# Binder mutations at a helical surface of a DUF3168 protein

The binder covered a largely helical surface of a DUF3168 domain-containing protein from an Acidobacteriaceae bacterium, where nonpolar side chains lay beside polar and charged ones. It was an 87-residue minibinder that met this surface with its second and third helices. All structures and effects reported here were computed, with each effect based on a model's assessment of the interface, and none was measured.

Target sequence: MLPLTILAAQKLSNLLTIRDTLQQQIAELAAACNLNIPTIASTQIVLSSASPDISDKSIQLTYPRVCLYSEAAKNLQTEKFRSLSGTIAVIAEVWASANLVTDSDQWIHFYVEALTDVLRQNIGDWGDGFFFSGIYDVQFQAPKAGGLGFVQSAKVTCNLNVSLN

Starting binder sequence: SEEELRALLRRLERAPPEERMGIERRIARILADQIIQAYRAYRAARAAAGGDGGSPELERLLAELRQKAKRAREVLRRIEELERERQ

Predicted complex (target, then binder):
Amino acid sequence: MLPLTILAAQKLSNLLTIRDTLQQQIAELAAACNLNIPTIASTQIVLSSASPDISDKSIQLTYPRVCLYSEAAKNLQTEKFRSLSGTIAVIAEVWASANLVTDSDQWIHFYVEALTDVLRQNIGDWGDGFFFSGIYDVQFQAPKAGGLGFVQSAKVTCNLNVSLN
Amino acid sequence: SEEELRALLRRLERAPPEERMGIERRIARILADQIIQAYRAYRAARAAAGGDGGSPELERLLAELRQKAKRAREVLRRIEELERERQ
Repeated sequence: MLPLTILAAQKLSNLLTIRDTLQQQIAELAAACNLNIPTIASTQIVLSSASPDISDKSIQLTYPRVCLYSEAAKNLQTEKFRSLSGTIAVIAEVWASANLVTDSDQWIHFYVEALTDVLRQNIGDWGDGFFFSGIYDVQFQAPKAGGLGFVQSAKVTCNLNVSLN
Repeated sequence: SEEELRALLRRLERAPPEERMGIERRIARILADQIIQAYRAYRAARAAAGGDGGSPELERLLAELRQKAKRAREVLRRIEELERERQ
């Protein structure tokens, strides 16, 4: 059995990758806007807290990327004898790189919109004792030199309620 | 905001060359926010219609979204031109 913090990140990964959901959400946004927004394929969504290596020689394979990991477990308590309840904060960290800072800045906002749109469509029971209440946070990071010229990221924090018996 | 966007566009008309890149980047950011807001309005209207496309209201919202996106592409093009001039 996987640890709860790993299983929580897997739940978010499944949500974004089953039937290429995030990829399709980005494509719908790009088509509606008539914008050329680089896709995020399901193979670019990984269970890792490791930042993409800015000096990675295979930059096209590195960006864009979504890194999924659990950042915190809050109030995990044994109730009565063996039930477990609490909250796990799962991070979806979106990374974009472009040769113009304005491009990466624009894409990161659109990627976050697509991702949070998926979250808003999937409030409720995620199975195995995980429940998404619809509470999430977004934090944008300032662009940095690296990658194709500029690298930018954003963290989407998905708060999952845990209740196991 | 729309107020800030209009003020930046007026500043851009009179801006010396060294200020133009900064002003264009701020304009691009505001347009990105406007695109997201317009997209949310479009998505909400589409969801309320049960996914039925082709209503006059949905067509109007989509056209509005695409007009904002067109403005953003023009700003990005000008930013590319300014970057080449800075050589």

Each trial mutated the binder and was compared with the baseline, the best design up to that point.

## Trial 1: L62W

Binder L62, in helix 3, packed against target A32. With tryptophan there, predicted binding was far weaker. The variant could not be placed confidently on the target, possibly because the indole ring was too bulky for the space leucine had filled.

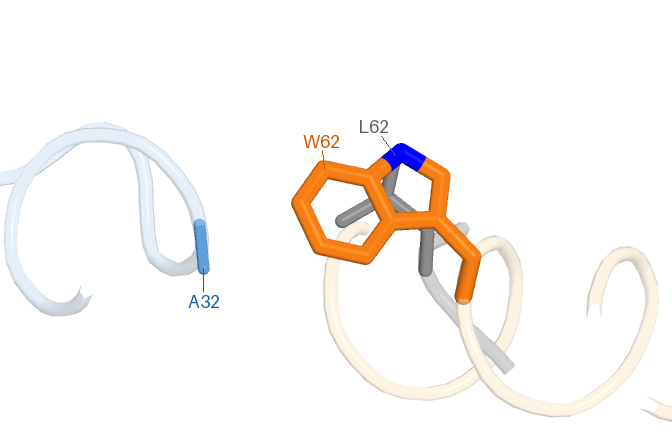
L62W beside target A32, with the old side chain in gray, the new one in orange and target residues in blue. Throughout, dashed lines are the polar contacts of just the one model drawn; the description keeps to bonds found in a majority of the models.

## Trial 2: R46L

In helix 2, binder R46 formed a salt bridge with target E28. The leucine variant was much less likely to bind, by the model, and had no reliable pose. Leucine cannot pair with a carboxylate, so loss of the bridge was the likely cause.

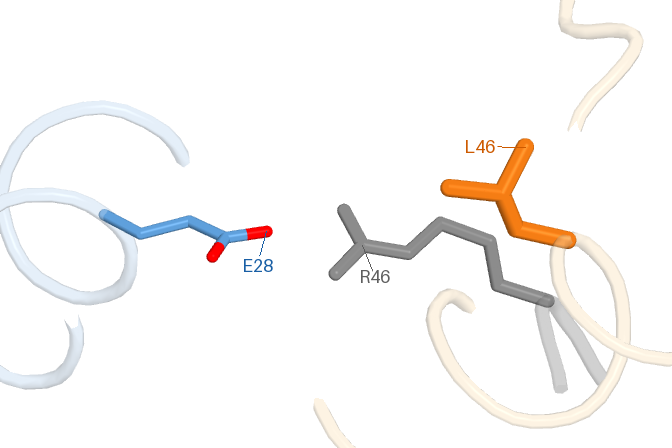
R46L shown with target E28.

## Trial 3: R73K

Binder R73, in helix 3, hydrogen-bonded to the backbone of target N34 and lay against L35 in the same loop. The lysine variant was predicted to bind better and became the baseline. Lysine preserved both interactions, as its amino group and aliphatic stem allow, so the contacts did not explain the gain.

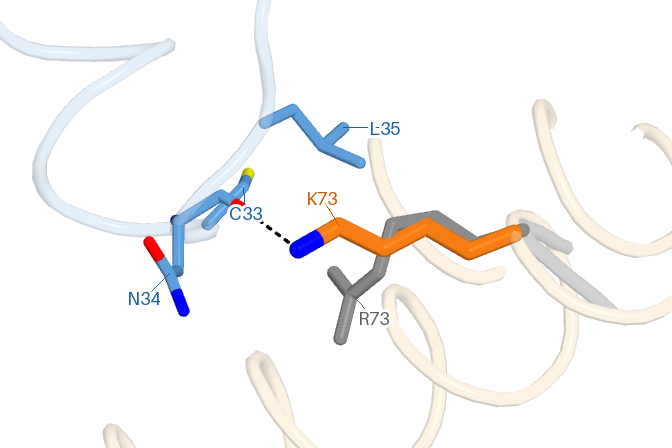
R73K with target C33, N34 and L35.

## Trial 4: R66E

Binder R66, also in helix 3, hydrogen-bonded to the backbone of target A31 and A32 and rested on C33. Glutamate made predicted binding much weaker, leaving the binder's position uncertain. Backbone carbonyls at the end of a helix suit a positive hydrogen-bond donor, and a carboxylate was probably repelled there.

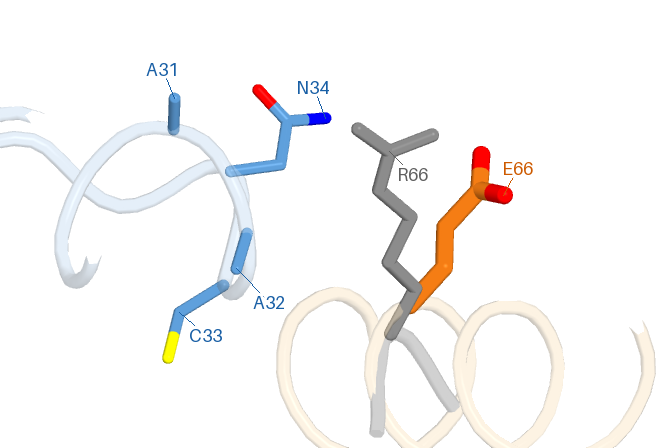
R66E with target A31, A32, C33 and N34.

## Trial 5: A28L

Binder A28, in helix 2, only grazed target T102 and Q106. With leucine, the design was predicted to bind worse. The larger side chain made no closer contact, and binder L76 lost its packing on target T102. The added bulk may have nudged the neighboring helix away.

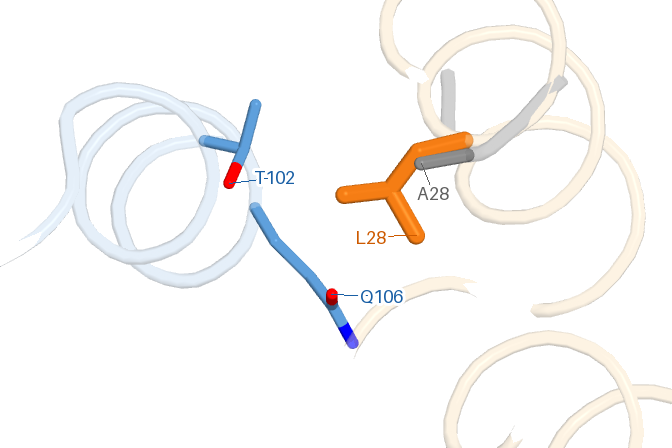
A28L near target T102 and Q106.

## Trial 6: I35M

Binder I35, in helix 2, sat against the ring of target F110. Methionine left the design far less likely to bind, by the model, and no dependable complex emerged. Both residues are hydrophobic, which suggested that the compact, branched shape of isoleucine mattered.

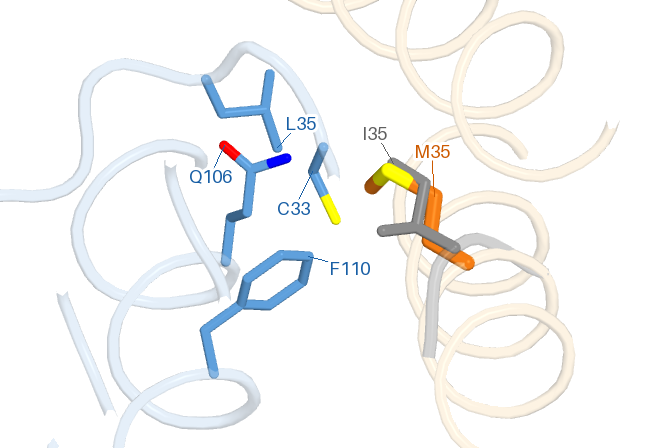
I35M among target C33, L35, Q106 and F110.

## Trial 7: R40N

Binder R40, in helix 2, packed on target E113 and formed a salt bridge with it, while lying near the like charge of target R120. Predicted binding was far weaker with asparagine, and the pose was uncertain. A short, neutral side chain would ease any repulsion from R120, but giving up the pairing with E113 apparently cost more.

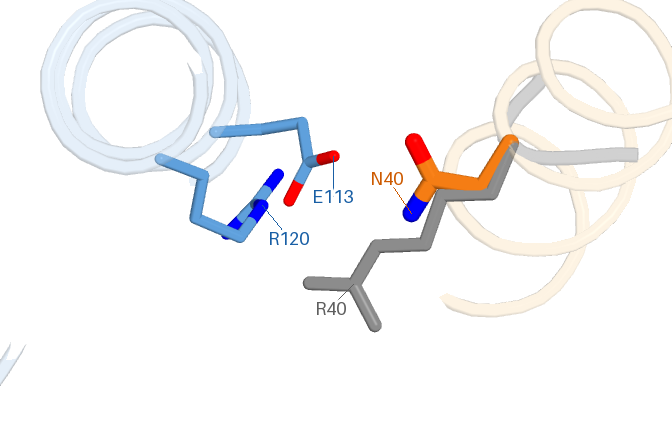
R40N laid onto the baseline pose, with target E113 and R120.

## Trial 8: R43E

In the baseline, binder R43 of helix 2 formed salt bridges with target E28 and D117. The glutamate variant was predicted to bind much worse and lacked a trustworthy pose. A negative charge between these acidic residues probably turned attraction into repulsion.

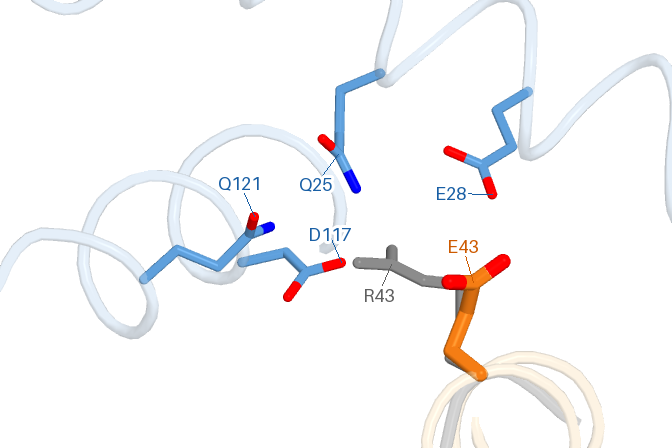
R43E superposed on the baseline pose, with target Q25, E28, D117 and Q121.

## Trial 9: Y42L

Binder Y42, in helix 2, made only marginal contact with target A32. With leucine, the design was far less likely to bind, by the model, which could not position it with confidence. So slight a contact did not account for the loss, though the tyrosine may have supported the binder's own fold.

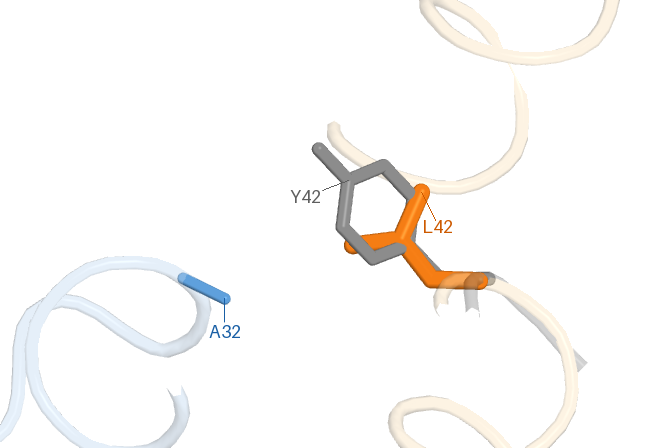
Y42L placed on the baseline pose, next to target A32.

## Trial 10: R40H

Histidine replaced binder R40, the salt-bridge partner of target E113 and a neighbor of R120. Predicted binding was much weaker, with no reliable placement. Like asparagine, histidine is shorter than arginine, and it is mostly uncharged at neutral pH, so it probably could not maintain the bridge.

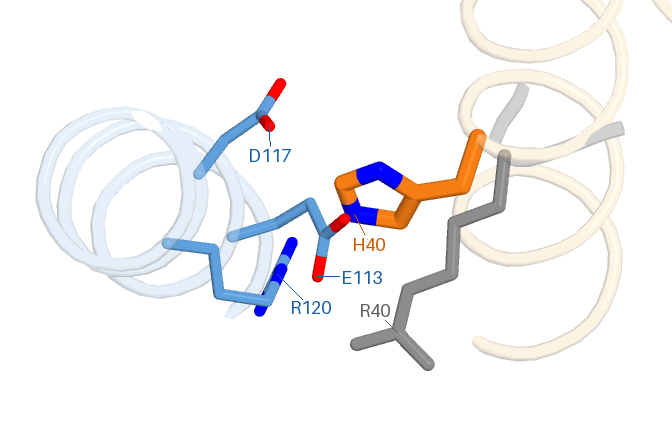
R40H overlaid on the baseline pose, with target E113, D117 and R120.

## Trial 11: R29K

Binder R29, in helix 2, formed a salt bridge with target D105. The lysine variant was predicted to bind worse. K29 only brushed D105, and binder R43 lost its bridge to target E28. The charge was unchanged, so arginine's longer reach may have been needed in this pose.

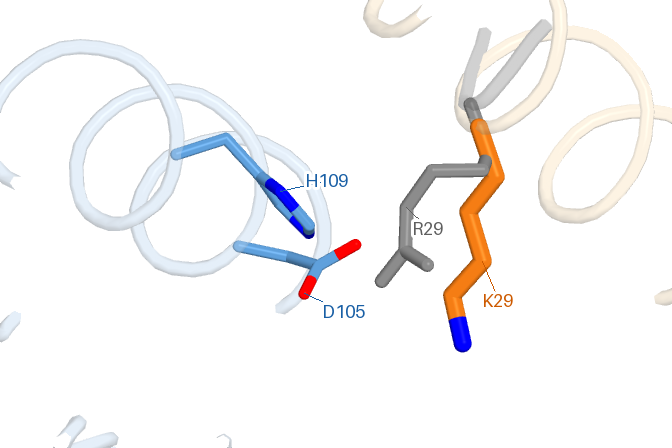
R29K with target D105 and H109.

## Trial 12: R25T

Binder R25, in helix 2, lightly touched target V101 and T102. Threonine left predicted binding about the same, and the baseline was kept. T25 packed on target T102, but binder R43 lost its bridge to E28, while binder R66 and L76 stopped packing on C33 and T102, respectively. The gain and losses may have offset each other.

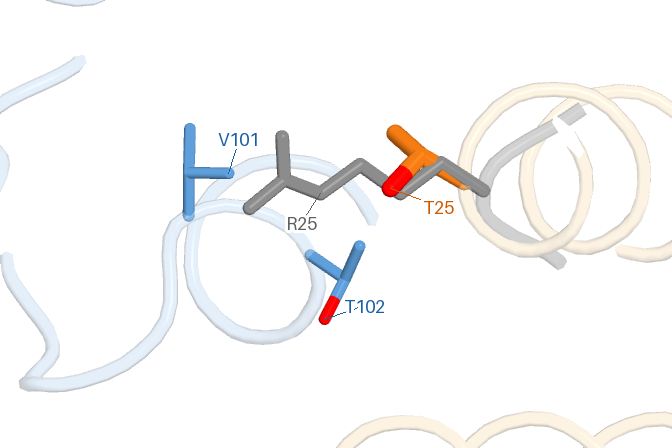
R25T beside target V101 and T102.

## Trial 13: R43K

Lysine replaced binder R43, which bridged target E28 and D117. Predicted binding was stronger, and R73K/R43K became the baseline. K43 kept the salt bridge to D117 but not the one to E28. Together with R43E, this suggested that the site needed a positive charge but could spare the E28 pairing. The contacts did not show why lysine outperformed arginine.

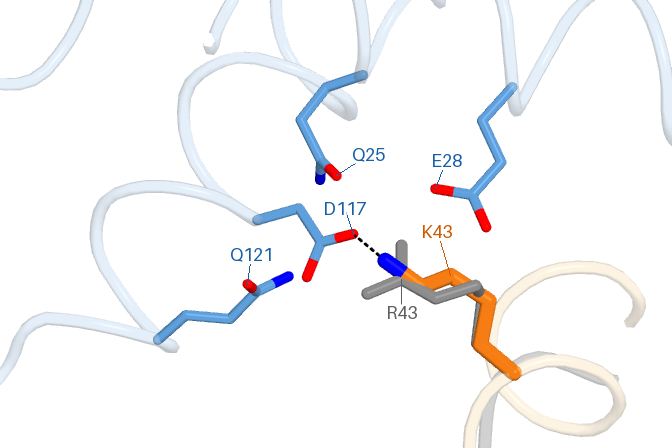
R43K with target Q25, E28, D117 and Q121.

## Trial 14: A72S

Binder A72, in helix 3, scarcely reached target Q106. The serine variant was more likely to bind, by the model, and the mutation joined R73K/R43K in the baseline. S72 hydrogen-bonded to Q106, a plausible source of the gain, since a hydroxyl gives the amide a partner with little added bulk.

Other contacts shifted and may have contributed. Binder M21 now packed on target V101 and F150, and binder R25 took over the D105 salt bridge from R29. Binder R66 and I79 lost their packing on target A32 and T102, respectively.

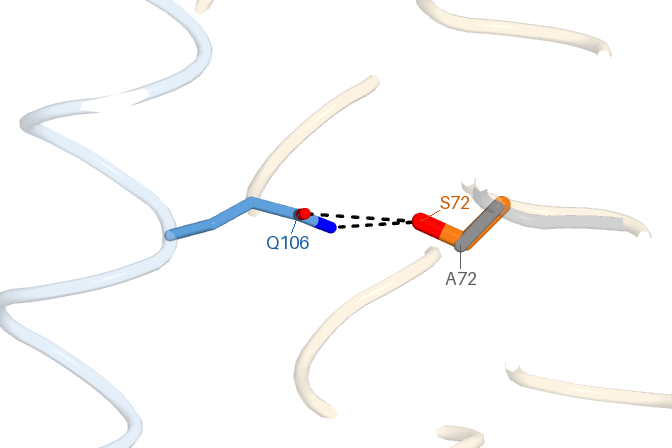
A72S beside target Q106.

## Trial 15: R40W

Binder R40, still paired with target E113 near R120, was changed to tryptophan. The variant was predicted to bind far worse. W40 made only glancing contact with either residue. Binder M21 left target V101 and F150, the D105 bridge passed back from R25 to R29, and binder I79 and E83 gained packing on target T102 and L100, respectively. As with asparagine and histidine, loss of the positive charge facing E113 was the likeliest cause.

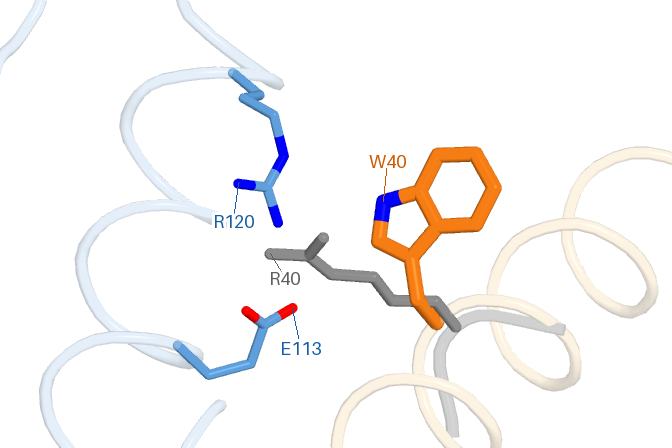
R40W with target E113 and R120.

## The final design

The best design carried R73K/R43K/A72S. It was predicted to bind far better than the starting design, and its interface was modelled with confidence.

Final binder sequence: SEEELRALLRRLERAPPEERMGIERRIARILADQIIQAYRAYKAARAAAGGDGGSPELERLLAELRQKAKRSKEVLRRIEELERERQ

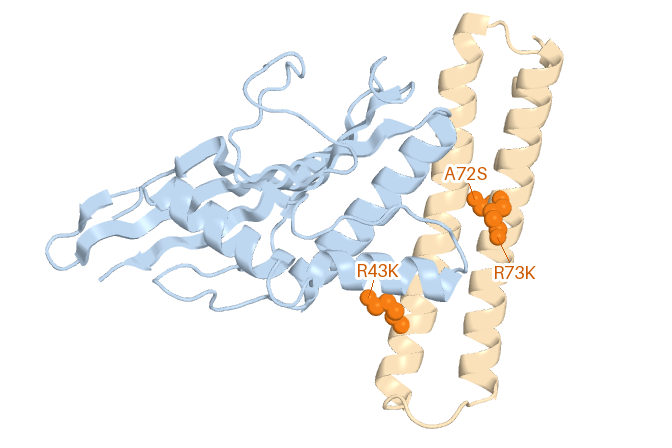
The final complex, with the target in pale blue, the binder in pale orange and the side chains at R73K/R43K/A72S as orange spheres.

## What the predictions favor at this surface

The predictions favored positive side chains along binder helix 2, facing the target's acidic residues: R40 at E113, K43 at D117, R46 at E28 and an arginine within reach of D105. In helix 3, they favored R66 at the backbone of target A31 and A32, K73 against target L35, and a small hydroxyl at position 72 for target Q106.

The preferred nonpolar contacts were binder I35 on target F110 and binder L62 on target A32. Binder I36, Y39, L65 and A69 also packed against the target but were never mutated.

The changes to avoid, by the model, were neutral residues at binder positions 40 and 46, acidic ones at 43 and 66, added bulk at 28 and 62, methionine at 35 and leucine in place of Y42. Swapping arginine for lysine depended on the site, strengthening predicted binding at 43 and 73 and weakening it at 29.